# Recognition of a bacterial Rieske protein by a nanobody

The target was a bacterial Rieske 2Fe-2S domain-containing protein: MAEESSRDDLPELTPGRRKFLKWLTGGFLSLWGVGFLWVITSFLEPPRSKSSIAERVIKVGPLESLPVGQAKLVRRGREPIWVVRPDEENLVALAGVCTHMHCVLDWDAKQRSLDCPCHEGAFDLNGNVLKGPPPQPLKRYRVETRLGEIHLHVS

The starting binder was a nanobody (VHH): QVQLQESGGGLVQAGGSLRLSCAASGRTDSIYSMGWFRQAPGKEREFVATVYWLDGVTVYADFVKGRFTLSRDNAKNMVYLQMNSLKPEDTAVYYCGALVPYPIKDGGEPADYWGQGTQVTVSS

Computed backbone of the complex, before any changes:
Amino acid sequence: MAEESSRDDLPELTPGRRKFLKWLTGGFLSLWGVGFLWVITSFLEPPRSKSSIAERVIKVGPLESLPVGQAKLVRRGREPIWVVRPDEENLVALAGVCTHMHCVLDWDAKQRSLDCPCHEGAFDLNGNVLKGPPPQPLKRYRVETRLGEIHLHVS
Amino acid sequence: QVQLQESGGGLVQAGGSLRLSCAASGRTDSIYSMGWFRQAPGKEREFVATVYWLDGVTVYADFVKGRFTLSRDNAKNMVYLQMNSLKPEDTAVYYCGALVPYPIKDGGEPADYWGQGTQVTVSS
Repeated sequence: MAEESSRDDLPELTPGRRKFLKWLTGGFLSLWGVGFLWVITSFLEPPRSKSSIAERVIKVGPLESLPVGQAKLVRRGREPIWVVRPDEENLVALAGVCTHMHCVLDWDAKQRSLDCPCHEGAFDLNGNVLKGPPPQPLKRYRVETRLGEIHLHVS
Repeated sequence: QVQLQESGGGLVQAGGSLRLSCAASGRTDSIYSMGWFRQAPGKEREFVATVYWLDGVTVYADFVKGRFTLSRDNAKNMVYLQMNSLKPEDTAVYYCGALVPYPIKDGGEPADYWGQGTQVTVSS
């Protein structure tokens, strides 16, 4: 009786060992695939994960720390924002860079304006261009008080 | 919501005068400032003058200071732009604008409100 080539080249590994190897390689490849996809999706998300609630709302400080007629420069990352208290009842928040050449604006309490030191542009408390070369008004931001604290909303 | 209605535009000879009026209606208790802007054909809208509601301070663009006078009537929620010594380059559509900022006591929505515009034409 011709017997099976009696195990020469036949993979008569125990059935459990073969299944284990296939399971192990399949599991390993799946883990690498899931991990790779997870890394890719995490990479696509990081720019947005920095936008926590704290970054959307900046605590500027107590209202008493900003006297009437004065202004405080607040930063969203590297972008300056002027918070101005023009009178007893109002707050204003305006982008702190000139729309002409992106110079940082200075608060002029006497004229109630944001003045550009680079090319003599100026903006009023509404962000409107008062004079000079700026082509567009300043962006306005929402600002409020909560329990005596000034909160600036940047998004 | 604030609604703004301009009136008083028209055709005038150079050197003449016009008085523009703007009436605000709706939630006018929220207005921080009202004023005038203008836009000539093919140009960007530009600031003319504004008045701050709380203290009555007026601000004018450099190119019109001395010829135009902004005044207000708080009881009627009206602003007026008296334009004297008009020049052909003053020809534009004049828009009334109002700003509603953030009151300290609550966080109401900020908004710019605009009227429909009134045509001013200055002939030479």

The site comprised target strands and loops around residues 86–94, 112 and 124–144. The nanobody met it with all three CDR loops and part of its framework. Numbering is sequential along each chain and follows no antibody scheme. All structures and binding effects described here were computed, and none was measured.

1. Y32I with Y102T likely disfavored complex formation strongly, relative to the starting design. In CDR1, Y32 had touched target P86 and N90 and hydrogen-bonded to R112. In CDR3, Y102 had rested against target R142 and V143, its backbone bonded to that of L91. With both rings removed, no reliable complex emerged, and the pair was discarded.

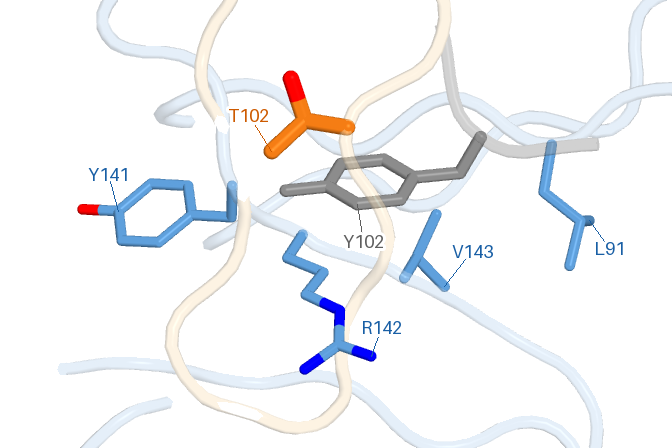
Y102T overlaid on the earlier pose near target L91, R142 and V143, with the old side chain gray, the new one orange and target residues blue. Here and below, any dashes link polar atoms that lie close in one sampled model; only those that persist from model to model count as bonds in the text.

2. For T50R with L54N, the predicted binding verdict was very unfavorable. In CDR2, T50 had grazed target D124 and L54 had lain against target D87. Although arginine and asparagine could in principle complement these acids, the variant could not be placed with confidence. Neither mutation could be blamed separately.

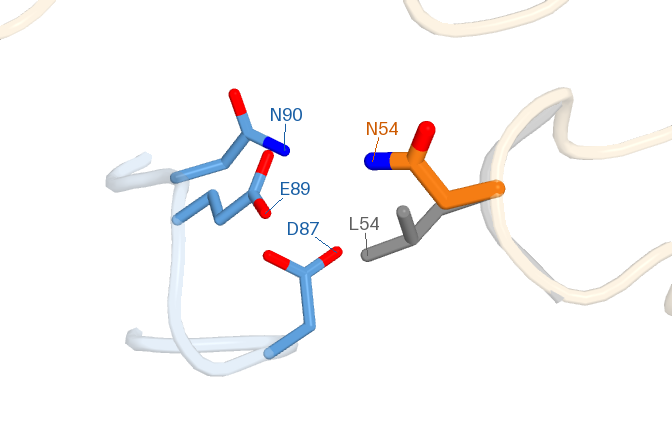
L54N overlaid on the earlier pose beside target D87, E89 and N90.

3. The binder carrying L54Y was predicted to bind far less well than the current lead. An aromatic ring replaced the leucine against target D87, and the binding geometry became uncertain. The larger side chain may have been hard to accommodate in the starting arrangement.

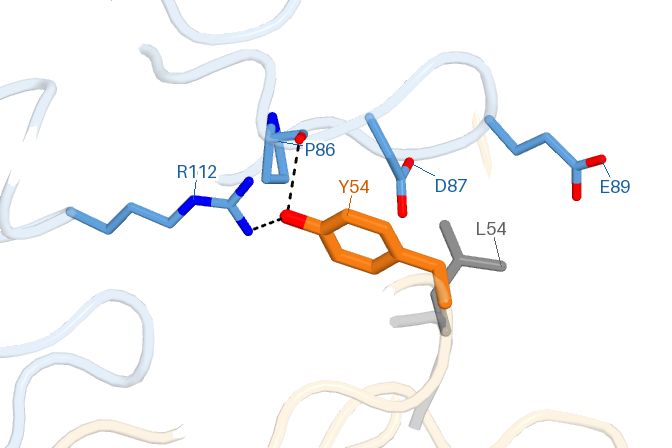
L54Y among target P86, D87, E89 and R112.

4. When Y102V was applied, predicted binding fell sharply and no dependable pose remained. Valine could still offer a backbone hydrogen bond to target L91, so the loss suggested a need for the broad ring that had lain against target R142 and V143.

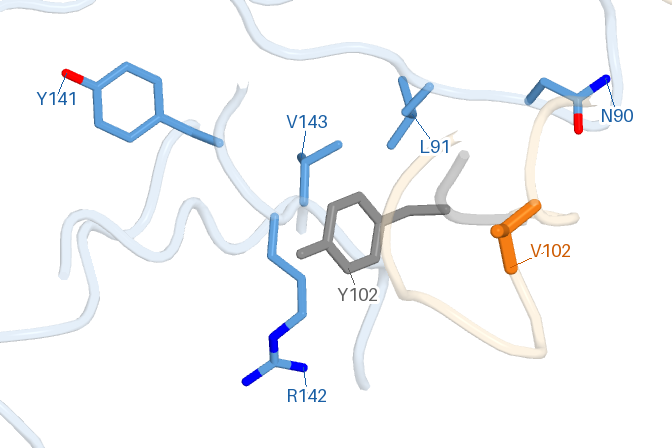
Y102V near target L91, R142 and V143.

5. L99E likely disfavored complex formation by a wide margin. The CDR3 leucine had packed against target N126, whereas the glutamate variant had no well-defined placement. Burying a carboxylate there may have cost more than nearby target R140 could repay.

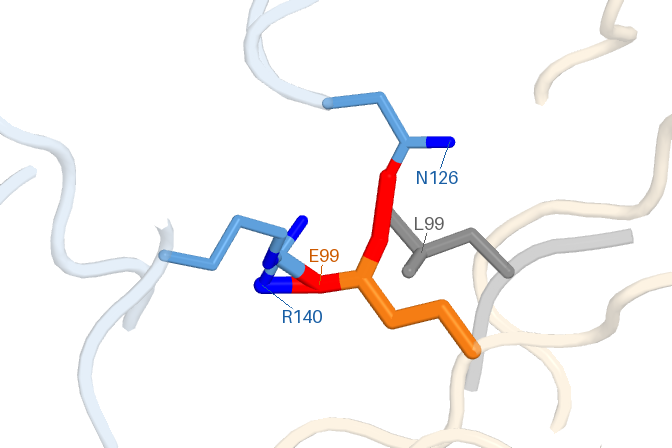
L99E beside target N126 and R140.

6. For Y32I with L99P, the computed verdict was strongly unfavorable. The pair removed the hydrogen-bonding partner of target R112 and the leucine against target N126, leaving no credible complex. Proline may also have distorted CDR3, but the effects were not separable.

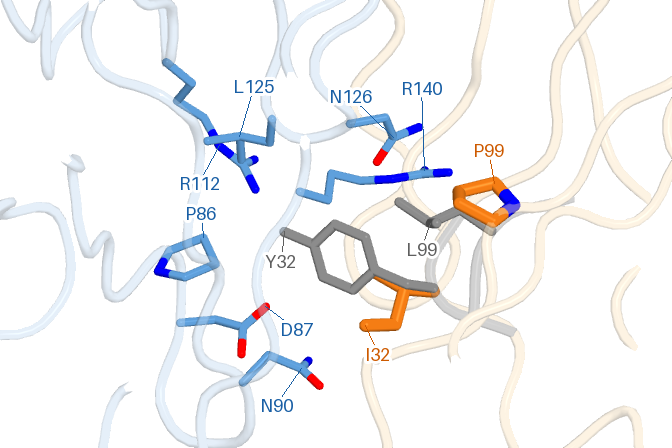
Y32I and L99P overlaid on the earlier pose near target P86, N90, R112 and N126.

7. Carrying Y102Q, the binder fell far short of the current lead in predicted binding, and its pose was unresolved. Glutamine offered length and polarity but no aromatic face for target R142 and V143, which again pointed to the ring.

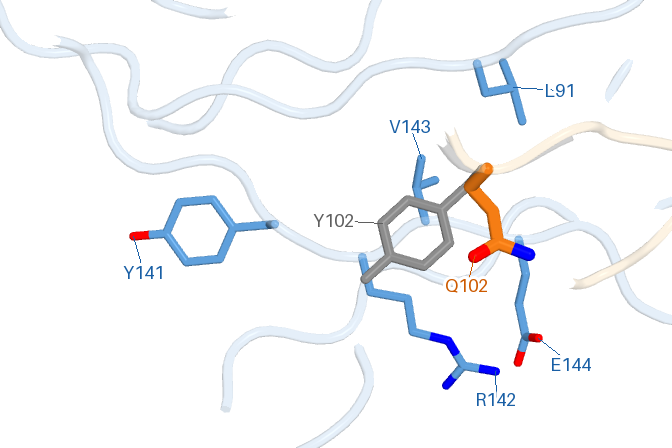
Y102Q near target L91, R142, V143 and E144.

8. With Y52E applied, modelled binding dropped steeply. In CDR2, Y52 had packed against target L125. A charged side chain was presumably a poor partner for this nonpolar residue, although no trustworthy structure was available to show it.

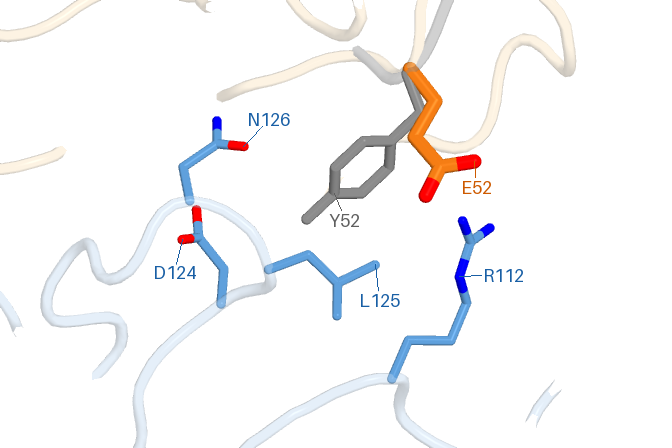
Y52E overlaid on the earlier pose by target R112, D124 and L125.

9. Y102S with D112E likely hindered complex formation severely. Serine removed the ring from target R142 and V143, while glutamate lengthened the acid that had formed a salt bridge with target R140. The pose was uncertain. Earlier results suggested that losing Y102 could suffice, leaving the effect of D112E unknown.

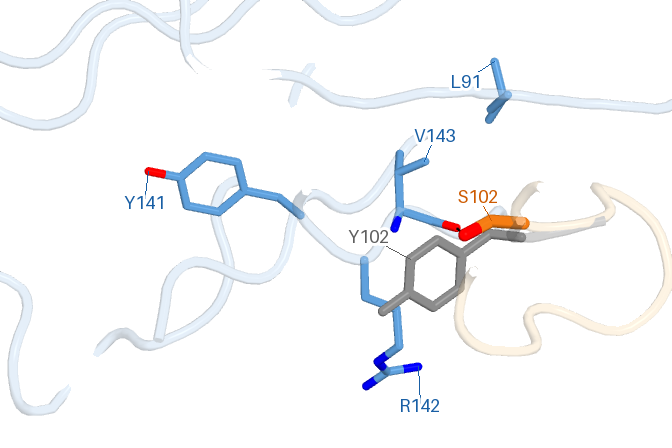
Y102S near target L91, Y141, R142 and V143.

10. For Y32N, the predicted verdict was unfavorable, and the starting design remained the current lead. The variant had no reliable placement. Asparagine could still form hydrogen bonds, but probably lacked the reach to engage target R112 while covering P86 and N90.

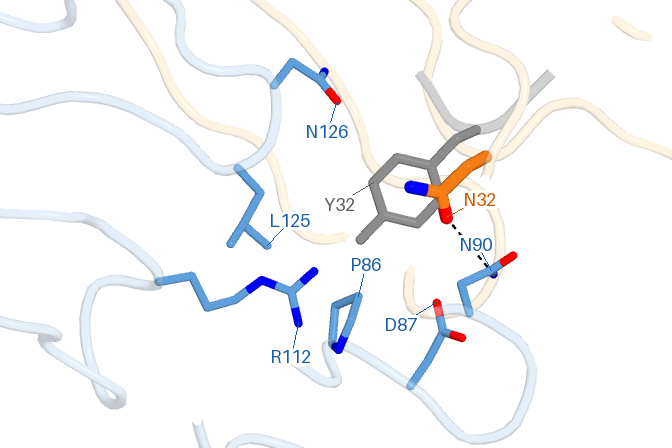
Y32N among target P86, N90 and R112.

11. The binder carrying P103S outperformed the current lead in predicted binding and replaced it. P103 had brushed target E89 and N90, whereas S103 lay loosely by target R140 and R142. Binder Y102 gave up its backbone bond to target L91 and its packing on R142, and reached E144. Binder Y32 left target P86, L54 gained contact with target E89, and E109 made a backbone hydrogen bond to target R140. Since serine itself touched so little, the benefit probably came from freeing CDR3 to rearrange.

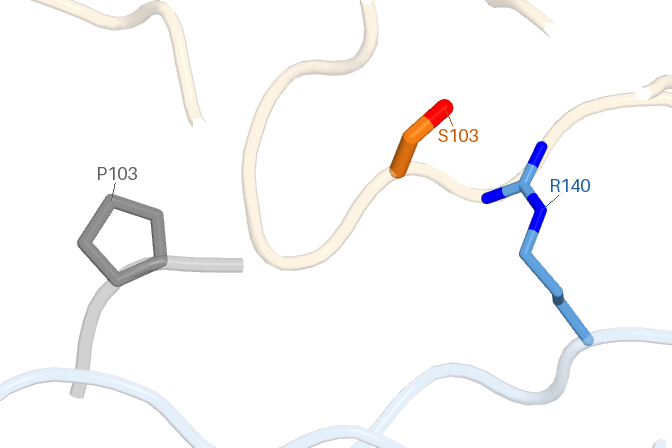
P103S near target R140, with the old binder overlaid on the new pose.

12. When L54Y and G108F were applied, predicted binding rose, and both were carried forward. Binder Y54 kept contact with target D87, exchanged E89 for P86 and hydrogen-bonded to R112. Where G108 had only skimmed target residues 137–140, F108 packed against K139, whose long aliphatic stem can support a ring. Binder G107 gained a backbone bond to target R140, while Y102 left target E144. L54Y alone had fared badly in round 3, so either G108F outweighed it or the altered CDR3 made it acceptable.

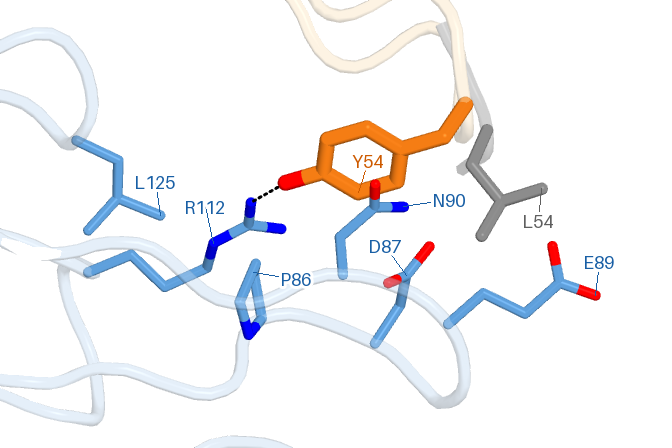
L54Y among target P86, D87, E89 and R112.

13. I104P likely disfavored complex formation and was dropped. Binder I104, well packed in the starting design, by now only grazed target R142, and proline made no lasting contact. Binder Y32 and Y102 gained packing on target V92 and E144, respectively, so the contacts did not readily explain the decline. Proline may have constrained the loop.

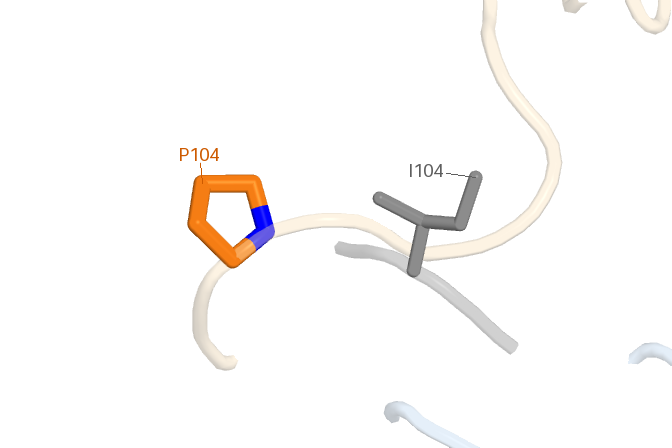
I104P with the old binder overlaid on the new pose and no target residue close enough to draw.

14. For G107D, the modelled binding verdict was unfavorable. The glycine had formed a main-chain hydrogen bond with target R140, which aspartate hardly touched despite its opposite charge. The bond probably depended on a backbone conformation that glycine adopted more easily.

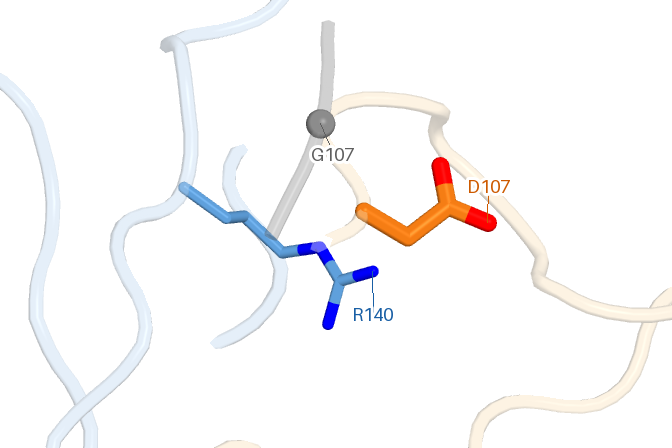
G107D beside target R140.

15. The binder carrying V59E and K105Q was predicted to trail the current lead badly, and it found no settled pose. V59 had made a hydrophobic contact with target L130, while K105 had scarcely met target R140 and R142. Placing a charge against leucine seemed the likelier cause, though neither mutation was tested alone.

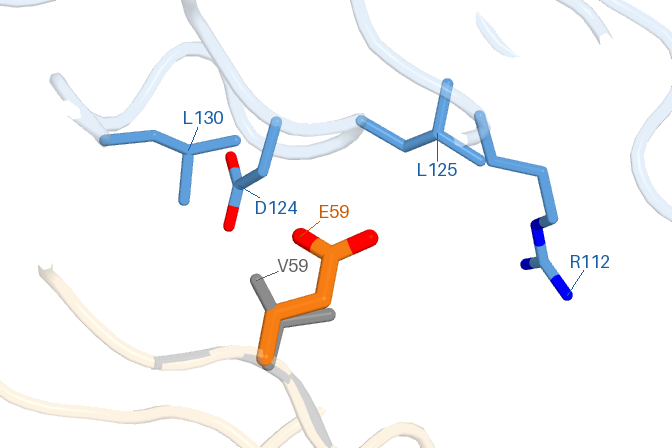
V59E overlaid on the earlier pose near target D124, L125 and L130.

16. Once Y52S was applied, computed binding fell greatly and the complex became ill-defined. In the current lead, Y52 both packed against target L125 and hydrogen-bonded to its backbone. Because neutral serine failed as glutamate had, the missing ring and its outlying hydroxyl offered a better explanation than charge alone.

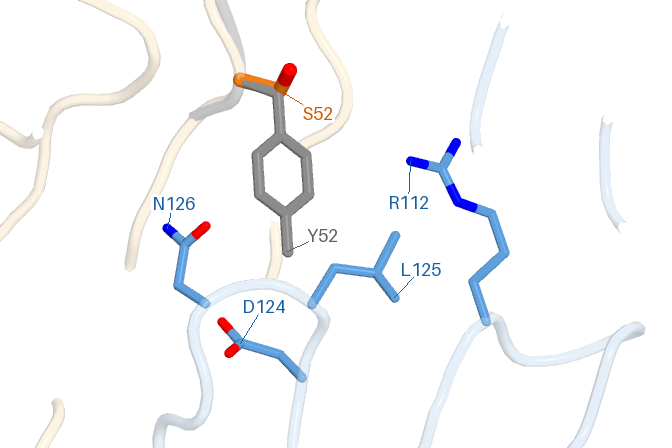
Y52S overlaid on the earlier pose by target D124, L125 and N126.

17. Y54V with L99A likely favored complex formation, and both were kept. V54 packed against target D87 and E89, giving up tyrosine's contact with P86 and its bond to R112. A99 only brushed target N126 and R140, where leucine had packed. Binder V57 gained contact with target R112 and S103 with target E144, although D55 approached the like-charged target D87. The smaller side chains may have let neighboring residues settle closer, but neither could be credited alone.

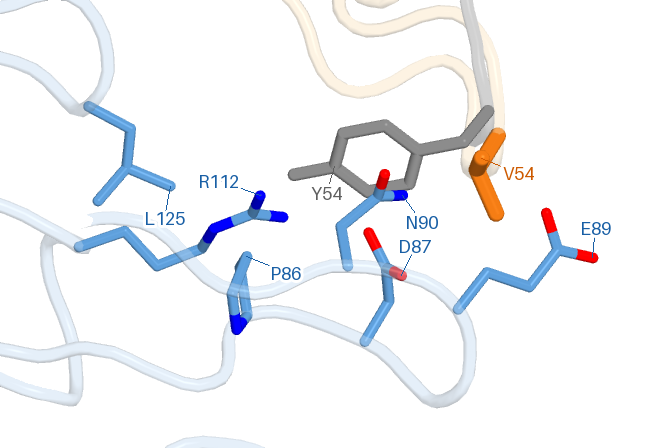
Y54V among target P86, D87, E89 and R112.

The best design carried L54V, L99A, P103S and G108F, and was predicted to bind far better than the start, in a confidently modelled complex: QVQLQESGGGLVQAGGSLRLSCAASGRTDSIYSMGWFRQAPGKEREFVATVYWVDGVTVYADFVKGRFTLSRDNAKNMVYLQMNSLKPEDTAVYYCGAAVPYSIKDGFEPADYWGQGTQVTVSS

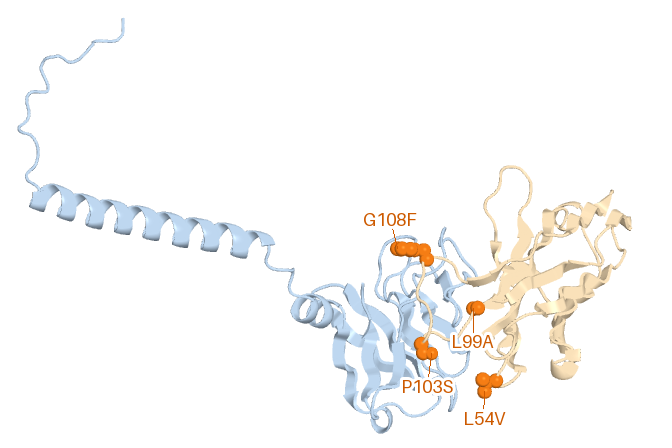
The whole final complex, with the target pale blue, the binder pale orange and the side chains that differ from the start as orange spheres.

The predictions favored tyrosine at binder positions 52 and 102, and supported keeping it at 32, against target N90. In the final complex, Y52 lay against target L125 and hydrogen-bonded to its backbone and to D124. Y102 packed on target V92, A93, L94 and R140 and bonded to the backbones of L125 and V143. Around these anchors, nonpolar binder F47 and V59 covered target L130, while acidic binder D55 and D112 paired with target R112 and R140, respectively.

In CDR3, the predictions favored a backbone able to hydrogen-bond along target residues 140–143, with serine at binder position 103 and glycine at 107. Phenylalanine at 108, valine at 54 and alanine at 99 were supported only as members of paired changes. The changes to avoid were replacing the anchoring tyrosines, placing proline at 103 or 104, and introducing an acid at 99, at 107 or, less certainly, at 59.